Reading a nanobody interface with an ACT domain-containing protein

The starting design is a 125-residue nanobody (VHH) modelled against an ACT domain-containing protein from Sphingomonadales. All structures and binding outcomes here come from computation, not measurement.

Target sequence: MTDRITIEYTPNEGATLRLLGLIERRGFRITAISMAEAAGGRHAALTLDLSARGGARALDTLGLQLRRLSDVQWVGAAPRAQLGRHLGEAA

Starting nanobody: QVQLQESGGGLVQAGGSLRLSCAASGGDFSRYVMGWFRQAPGKEREFVAASGRFGPNTYYADSVRGRFTISRDNAKNTVYLEMNSLKPEDTAVYYCAAGRRFYFLSGPQFEPEFWGQGTQVTVSS

Predicted structure:
């Protein structure tokens, strides 16, 4: 099962790469990425499909690391069937 | 300093619907994750729903998923809670809340900085 997460953040210089690097360093393989900016580049959202390696514990550890980032405002994750809606509805 | 004011509460029969509104003032509404909490008499305040700063990102407590819908209108500085198929167990004071961050990887974690005064919702059987 592929985990899907959404992250809303302030896209300061280097922020997107730091987020992606953190996720890969936690042992997740990123299999899909979509990103959109809003408010003239002051807001961004990533939606990522991740290959799970360590199950729920690995996602918990990722969540703790993401919470330390002051420019991250939303992290949501669920099995794909539970989320039903993703970036396609924002357009 | 963000100020939040709820409205739309009232008495409704089981199976009925209500729409709560929360108007925000005194700050940049679009910077905040917005949410709804509720508190029944003698119980702890519990999370109901949250909406991220961008359009479709929402999260619901299991007890309301599929019955309640949170939405927001950043142009009007307002967040809404559409409540359908109401049950007596939904009876509570409903609070609007604003915070900077929402996380859900192993359970919802939302620590609001600002709270409204609350609006009573009573669902009679």
């Amino acid at each position: 099962m592929t985990d899907r997460i959404t992250i809303e953040y302030t896209p300061n210089e280097g922020a997107t790469l730091r987020l992606l690097g953190l996720i890969e360093r936690r042992g997740f393989r990123i299999t899909a990425i979509s990103m959109a900016e809003a408010a003239g580049g002051r807001h961004a959202a990533l939606t990522l499909d991740l290959s799970a390696r360590g199950g729920a514990r690995a996602l918990d550890t990722l969540g703790l690391q993401l919470r330390r980032l002051s420019d991250v405002q939303w992290v949501g994750a669920a099995p794909r069937a539970q989320l039903g809606r993703h970036l396609g509805e924002a357009a | 300093q963000v100020q939040l004011q709820e409205s739309g509460g009232g008495l409704v029969q089981a199976g009925g619907s209500l729409r709560l509104s929360c108007a925000a003032s005194g700050g940049d509404f679009s910077r905040y994750v917005m949410g709804w909490f509720r508190q029944a008499p003698g119980k702890e305040r519990e999370f109901v729903a949250a909406s991220g700063r961008f359009g479709p990102n929402t999260y619901y407590a299991d007890s309301v998923r599929g019955r309640f819908t949170i939405s927001r209108d950043n142009a009007k500085n307002t967040v809404y809670l559409e409540m359908n198929s109401l049950k007596p167990e939904d009876t509570a004071v409903y609070y609007c809340a604003a915070g900077r961050r929402f996380y859900f990887l192993s359970g919802p974690q939302f620590e609001p900085e600002f709270w409204g005064q609350g609006t009573q919702v009573t669902v009679s059987s």

Numbering runs sequentially along each chain rather than by an antibody scheme, and residues are the nanobody's unless marked as the target's. V33 in CDR1, A50, N57 and Y59 in CDR2, and F102 in CDR3 gather around target W74, on a strand. R53, F54 and N57 cover the target's strand residues E8 and H43. F102 and F104 pair their backbone with the target strand at Q73 and V75, while other CDR3 residues reach the target helix carrying D60 and R67. Each step modifies the running best, initially this design, and is compared with it.

Step 1. Would a variant with G52I, F54L, F102L and Y103R be a stronger or a weaker candidate for binding?

Result: Much weaker, the prediction suggests. It has no reliable modelled position, so its contacts are unknown. It gives up aromatic rings against target H43 (F54), W74 (F102) and R67 (Y103), and adds bulk at 52, but no single substitution can be blamed.

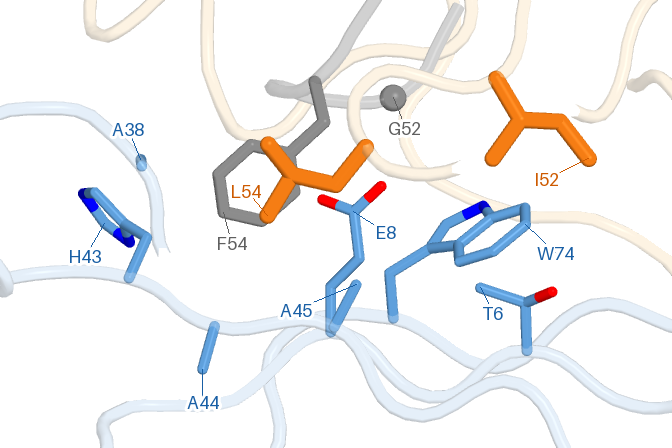
F54L and G52I near target E8, H43 and W74, with old side chains gray, new ones orange and target residues blue. Each close-up shows one of several predicted models, with close polar atoms joined by dashes; the description keeps to bonds found in a majority of the models.

Step 2. Describe the change in predicted affinity from F54N, Y59F, F102N and L105Y.

Result: Predicted affinity falls sharply, and the placement becomes uncertain. Polar asparagines replace rings lying on target H43 and W74, and tyrosine enlarges a side chain that fitted against target L59, G63 and V75. Any of these could contribute.

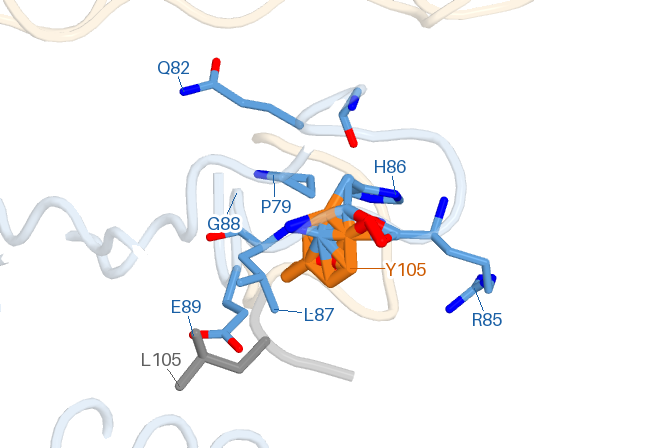
L105Y with target residues including P79, Q82, R85 and H86.

Step 3. Characterise the effect of N57Y on binding.

Result: Unfavourable: predicted binding suffers. N57 in CDR2 hydrogen-bonds to target E8 and rests against target W74. The variant cannot be placed reliably, but a bulky ring plausibly fits this spot less well than a compact amide.

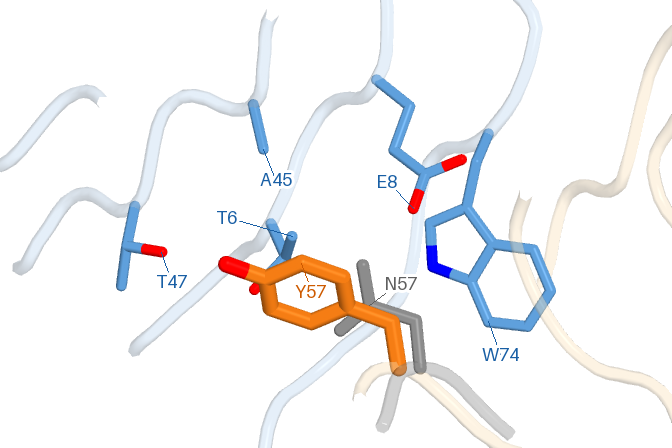
N57Y beside target T6, E8 and W74.

Step 4. State how P56G and F102P alter the interaction with the target.

Result: The modelled interaction is diminished, with no dependable arrangement emerging. P56 has no lasting target contact, whereas F102 pairs with the target backbone at Q73 and V75. Proline lacks the backbone NH used in such pairing, a possible cause, though glycine may also loosen CDR2.

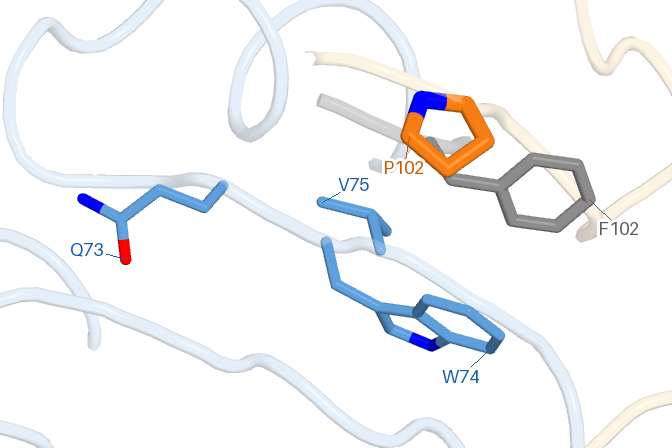
F102P beside target Q73, W74 and V75.

Step 5. Would you keep the Y103K variant or drop it?

Result: Drop it; binding is expected to suffer. The Y103 ring in CDR3 lies against target R67 and V75. Lysine's position is unresolved, but it would remove that flat surface and probably bring a positive charge near the arginine.

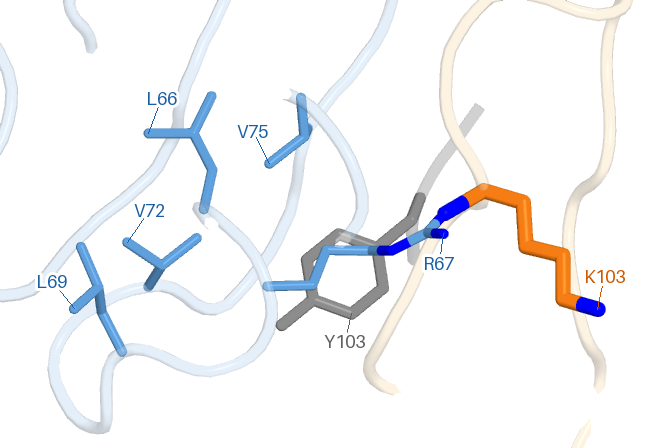
Y103K near target R67, V72 and V75.

Step 6. Do F102L and F104D make a stronger or a weaker candidate?

Result: Weaker, it seems from the modelling, which settles on no clear complex. Leucine offers target W74 no aromatic partner, and aspartate puts a charge where F104 covered nonpolar target G76 and A77. Their effects cannot be separated.

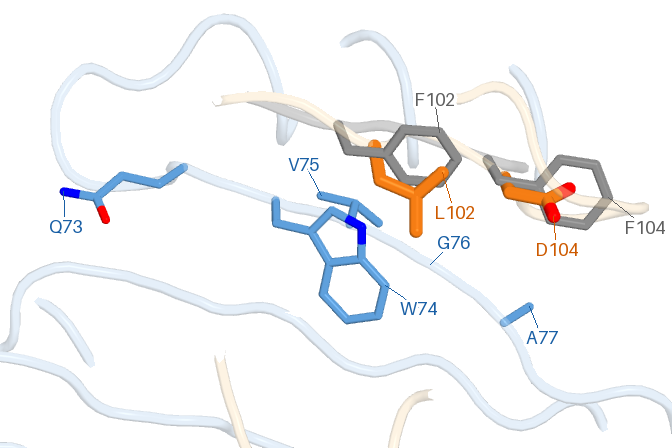
F102L and F104D along the target stretch from Q73 to A77.

Step 7. How does predicted affinity respond to G52N, N57G, Y59R and L105N?

Result: Predicted affinity falls, and the binding geometry is uncertain. The side-chain hydrogen bond from N57 to target E8 is necessarily lost, as are the Y59 ring on target W74 and the hydrophobic L105 side chain. Which loss matters is unclear.

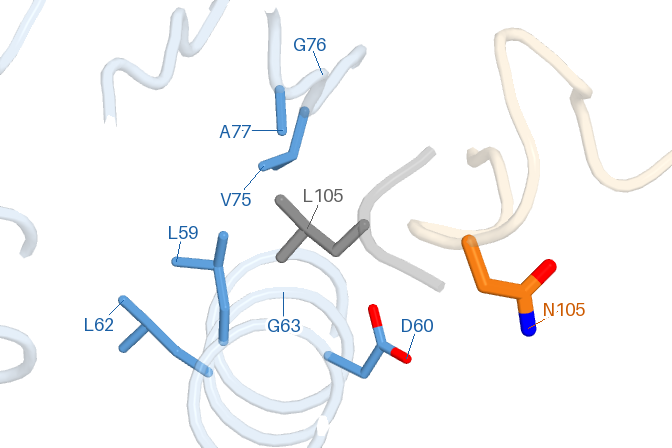
L105N near target L59, G63, V75 and A77.

Step 8. Characterise the effect of S51I and F104G on binding.

Result: Strongly favourable: predicted binding improves greatly, and this becomes the running best. Position 51 only grazes target W74, before and after. G104 gives up the ring's contact with target G76 and A77 but retains the backbone pairing with target V75, and L105 now reaches target I5. Glycine may let CDR3 settle more comfortably along the strand, or isoleucine may steady CDR2; neither is tested alone.

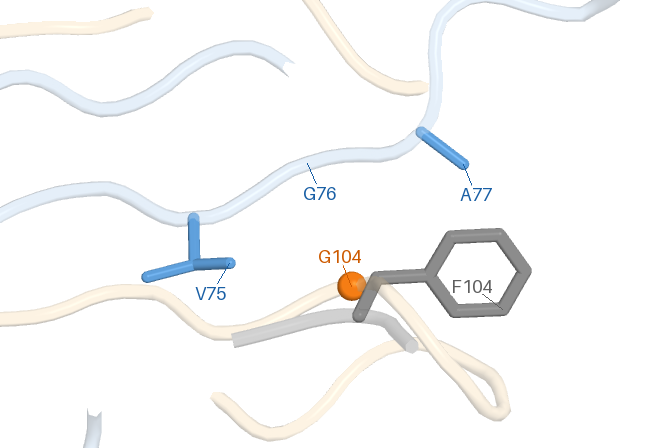
F104G beside target V75, G76 and A77.

Step 9. State how N57R alters the interaction.

Result: The computed interaction is diminished. Arginine still touches target T6, E8 and W74, and turns the hydrogen bond with E8 into a salt bridge, but F54 loses contact with target A38. As with tyrosine, a larger side chain may disturb CDR2, here outweighing the complementary charge.

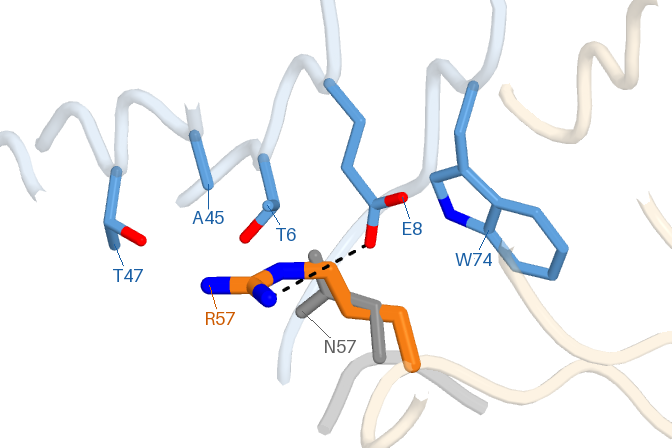
N57R near target T6, E8 and W74.

Step 10. Would you keep or drop a variant with G52P, F54W, N57M and T58S?

Result: Drop it; predicted binding suffers badly. P52 presses on target W74, W54 spreads further to target E8, A36, A44 and A45, and S58 remains peripheral. However, M57 leaves target T6, E8 and W74 for target R4, and L105 loses target G76. Wider coverage apparently does not compensate for what is disrupted.

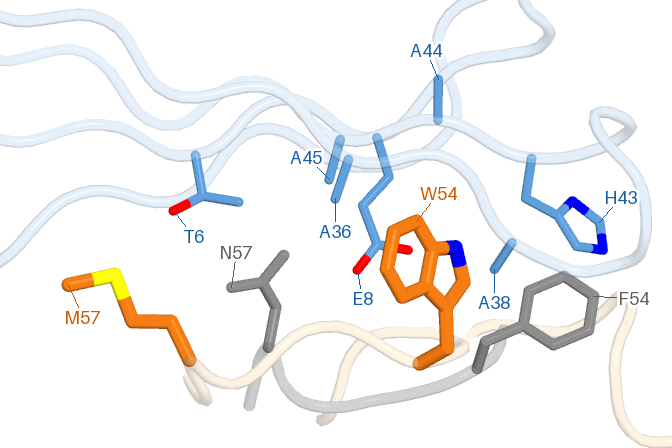
F54W and N57M with target E8, A38, H43 and A45.

Step 11. Is the Y103F variant a stronger or a weaker candidate?

Result: Stronger, by prediction, and it becomes the running best. The ring stays on target R67 and V75 and adds target V72, while R101 gains hydrogen bonds to the target backbone at L69 and V72. Removing the hydroxyl probably suits this partly nonpolar niche while preserving the ring that lysine lacked.

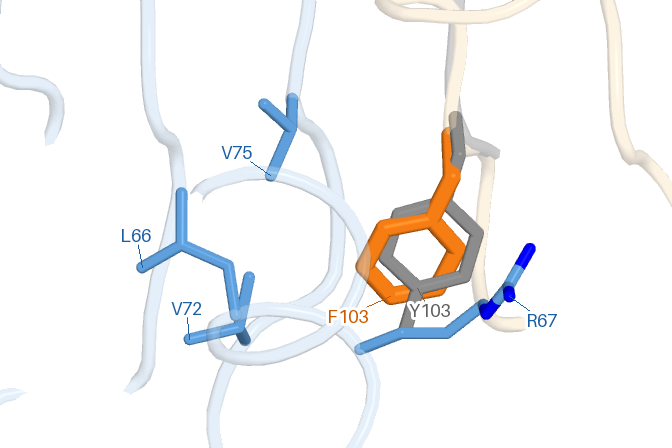
Y103F among target L66, R67, V72 and V75.

Step 12. Describe the change in predicted affinity from F54I.

Result: Predicted affinity holds about steady, so the running best stands. Isoleucine keeps contact with target A38 and H43 and loses target A39. This patch seems to accept a hydrophobic side chain without a ring.

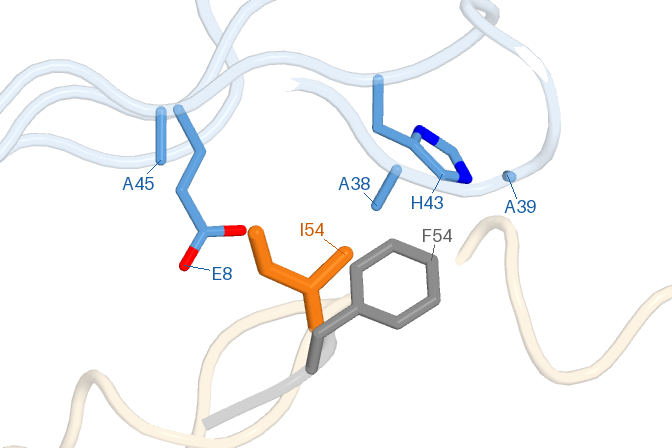
F54I near target A38, A39 and H43.

Step 13. Characterise the effect of G52S and S106K on binding.

Result: Neutral: modelled binding is essentially unaltered, and neither is carried forward. S52 hydrogen-bonds to target E8 and touches target W74, while K106 swaps serine's hydrogen bond to target D60 for a salt bridge. L105 loses target G76. The new polar contacts may merely repay the cost of displacing water.

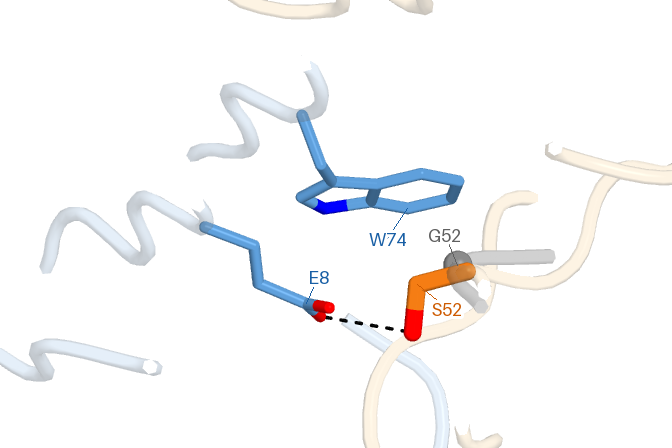
G52S beside target E8 and W74.

Step 14. State how F54L, N57L, Y59T and R100K alter the interaction.

Result: The predicted interaction is greatly diminished. L54 shifts from target A38 and A39 toward target E8 and A45, its backbone hydrogen-bonding to E8. L57 loses asparagine's bond to that glutamate, T59 meets target W74 with a smaller side chain, and position 100 still only brushes target Q73. The changes at 57 and 59 are plausible but unproven causes.

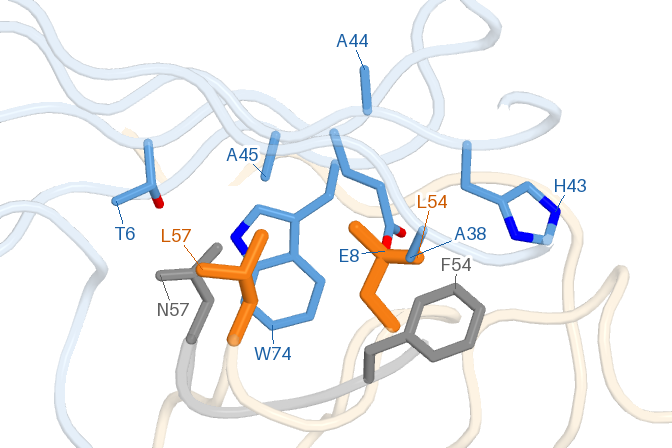
F54L and N57L near target E8, H43, A45 and W74.

Step 15. Would you keep or drop a variant with P56E, R101K, L105G and F110Y?

Result: Keep it as the running best; binding is expected to improve. Unlike proline, E56 engages the target, hydrogen-bonding to H43 despite lying near the like-charged E8. K101 preserves the bonds to the target backbone at R67, L69 and V72, and rests on target R67 instead of Q73. G105 surrenders leucine's packing on target V75, G76 and A77, and Y110 just skims target R67.

F103 now extends to target D60, G63 and L64, perhaps using room vacated by leucine. Meanwhile N57 loses target T6, and Q109 its hydrogen bond to target R67. The gain belongs to the combination.

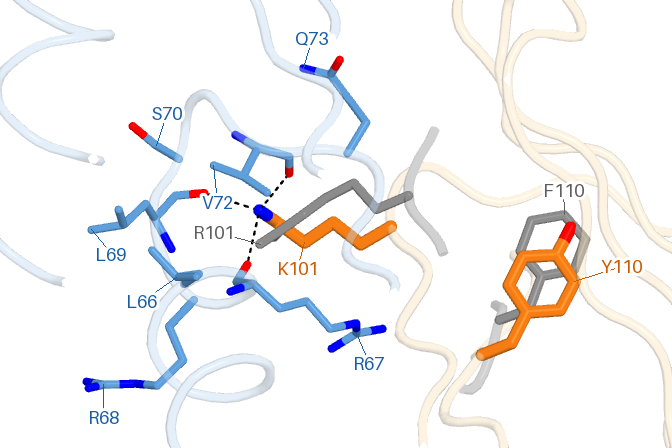
R101K and F110Y near target R67, L69, V72 and Q73.

Step 16. Would A50K give a stronger or a weaker candidate?

Result: Far weaker, the modelling suggests, and no convincing fit is found. A50 in CDR2 sits against target W74, where there is probably little room for a long, charged side chain.

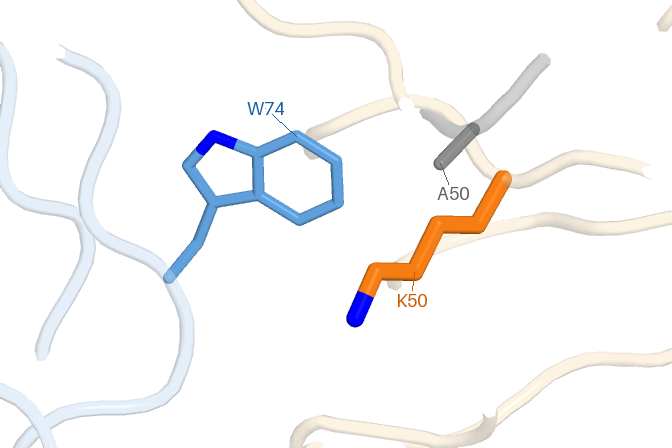
A50K beside target W74.

Step 17. Describe the change in predicted affinity from G104N and Y110S.

Result: Predicted affinity falls steeply, leaving the placement unresolved. G104 pairs with the target backbone at V75 and A77, whereas Y110 hardly reaches target R67. A side chain at 104 may hinder that close approach, though losing the ring at 110 could also unsettle CDR3.

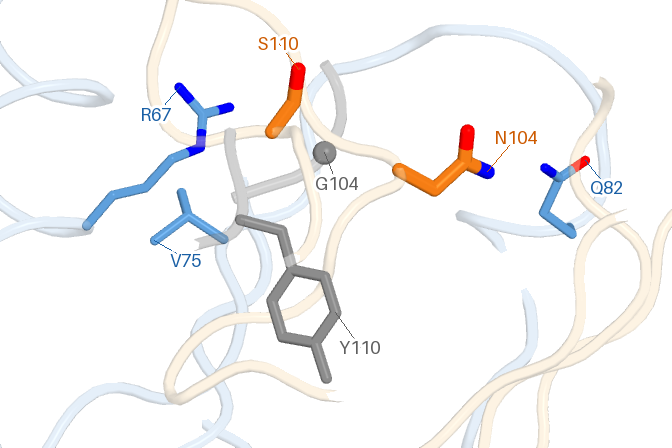
G104N and Y110S with target R67, V75 and Q82.

Step 18. Characterise the effect of F102V and S106Y on binding.

Result: Very unfavourable: predicted binding suffers greatly, with no trustworthy complex. Valine removes the ring on target W74, and tyrosine replaces a small serine hydrogen-bonded to target D60. Either could be responsible.

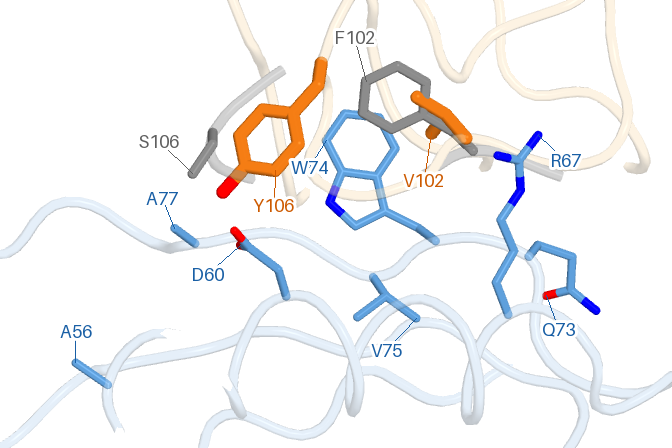
F102V and S106Y with target D60, Q73, W74 and V75.

The overall best is the step 15 design, carrying S51I, P56E, R101K, Y103F, F104G, L105G and F110Y. It is predicted to bind far better than the start, and its interface is modelled with confidence. That interface also includes salt bridges from framework R65 to target E89 and from E111 to target R67.

Final sequence: QVQLQESGGGLVQAGGSLRLSCAASGGDFSRYVMGWFRQAPGKEREFVAAIGRFGENTYYADSVRGRFTISRDNAKNTVYLEMNSLKPEDTAVYYCAAGRKFFGGSGPQYEPEFWGQGTQVTVSS

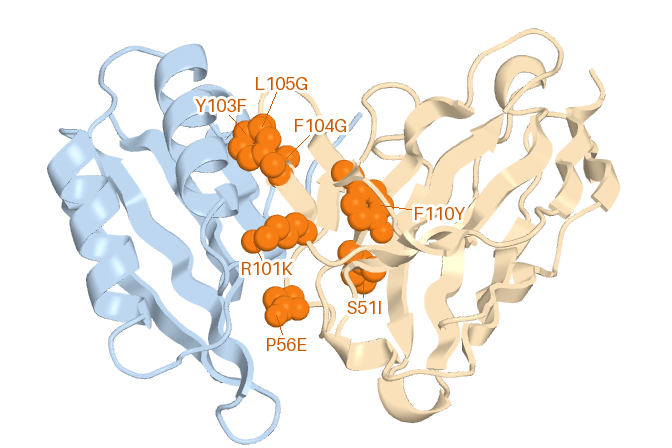
The whole final complex, with the target pale blue, the nanobody pale orange and side chains that differ from the start as orange spheres.

The predictions favour a CDR3 whose backbone pairs with the target strand from Q73 to A77, using F102 and G104. Target W74 is best surrounded by small A50 and the rings of Y59 and F102, although those rings are only ever replaced alongside other changes. Position 103 prefers phenylalanine, between that strand and the target helix, over tyrosine or lysine. Glycines at 104 and 105 each arrive in successful combinations, and arginine or lysine at 101 can bond to the target backbone around L69.

In CDR2, the predictions favour compact, polar N57 facing target E8, and a hydrophobic residue at 54, with phenylalanine and isoleucine about equal. They argue against lysine at 50 or 103, larger residues at 57 and, less certainly, aspartate or asparagine at 104. Extra salt bridges to target E8 or D60 bring no predicted gain in the variants tried, so close fit appears to count for more than added charge.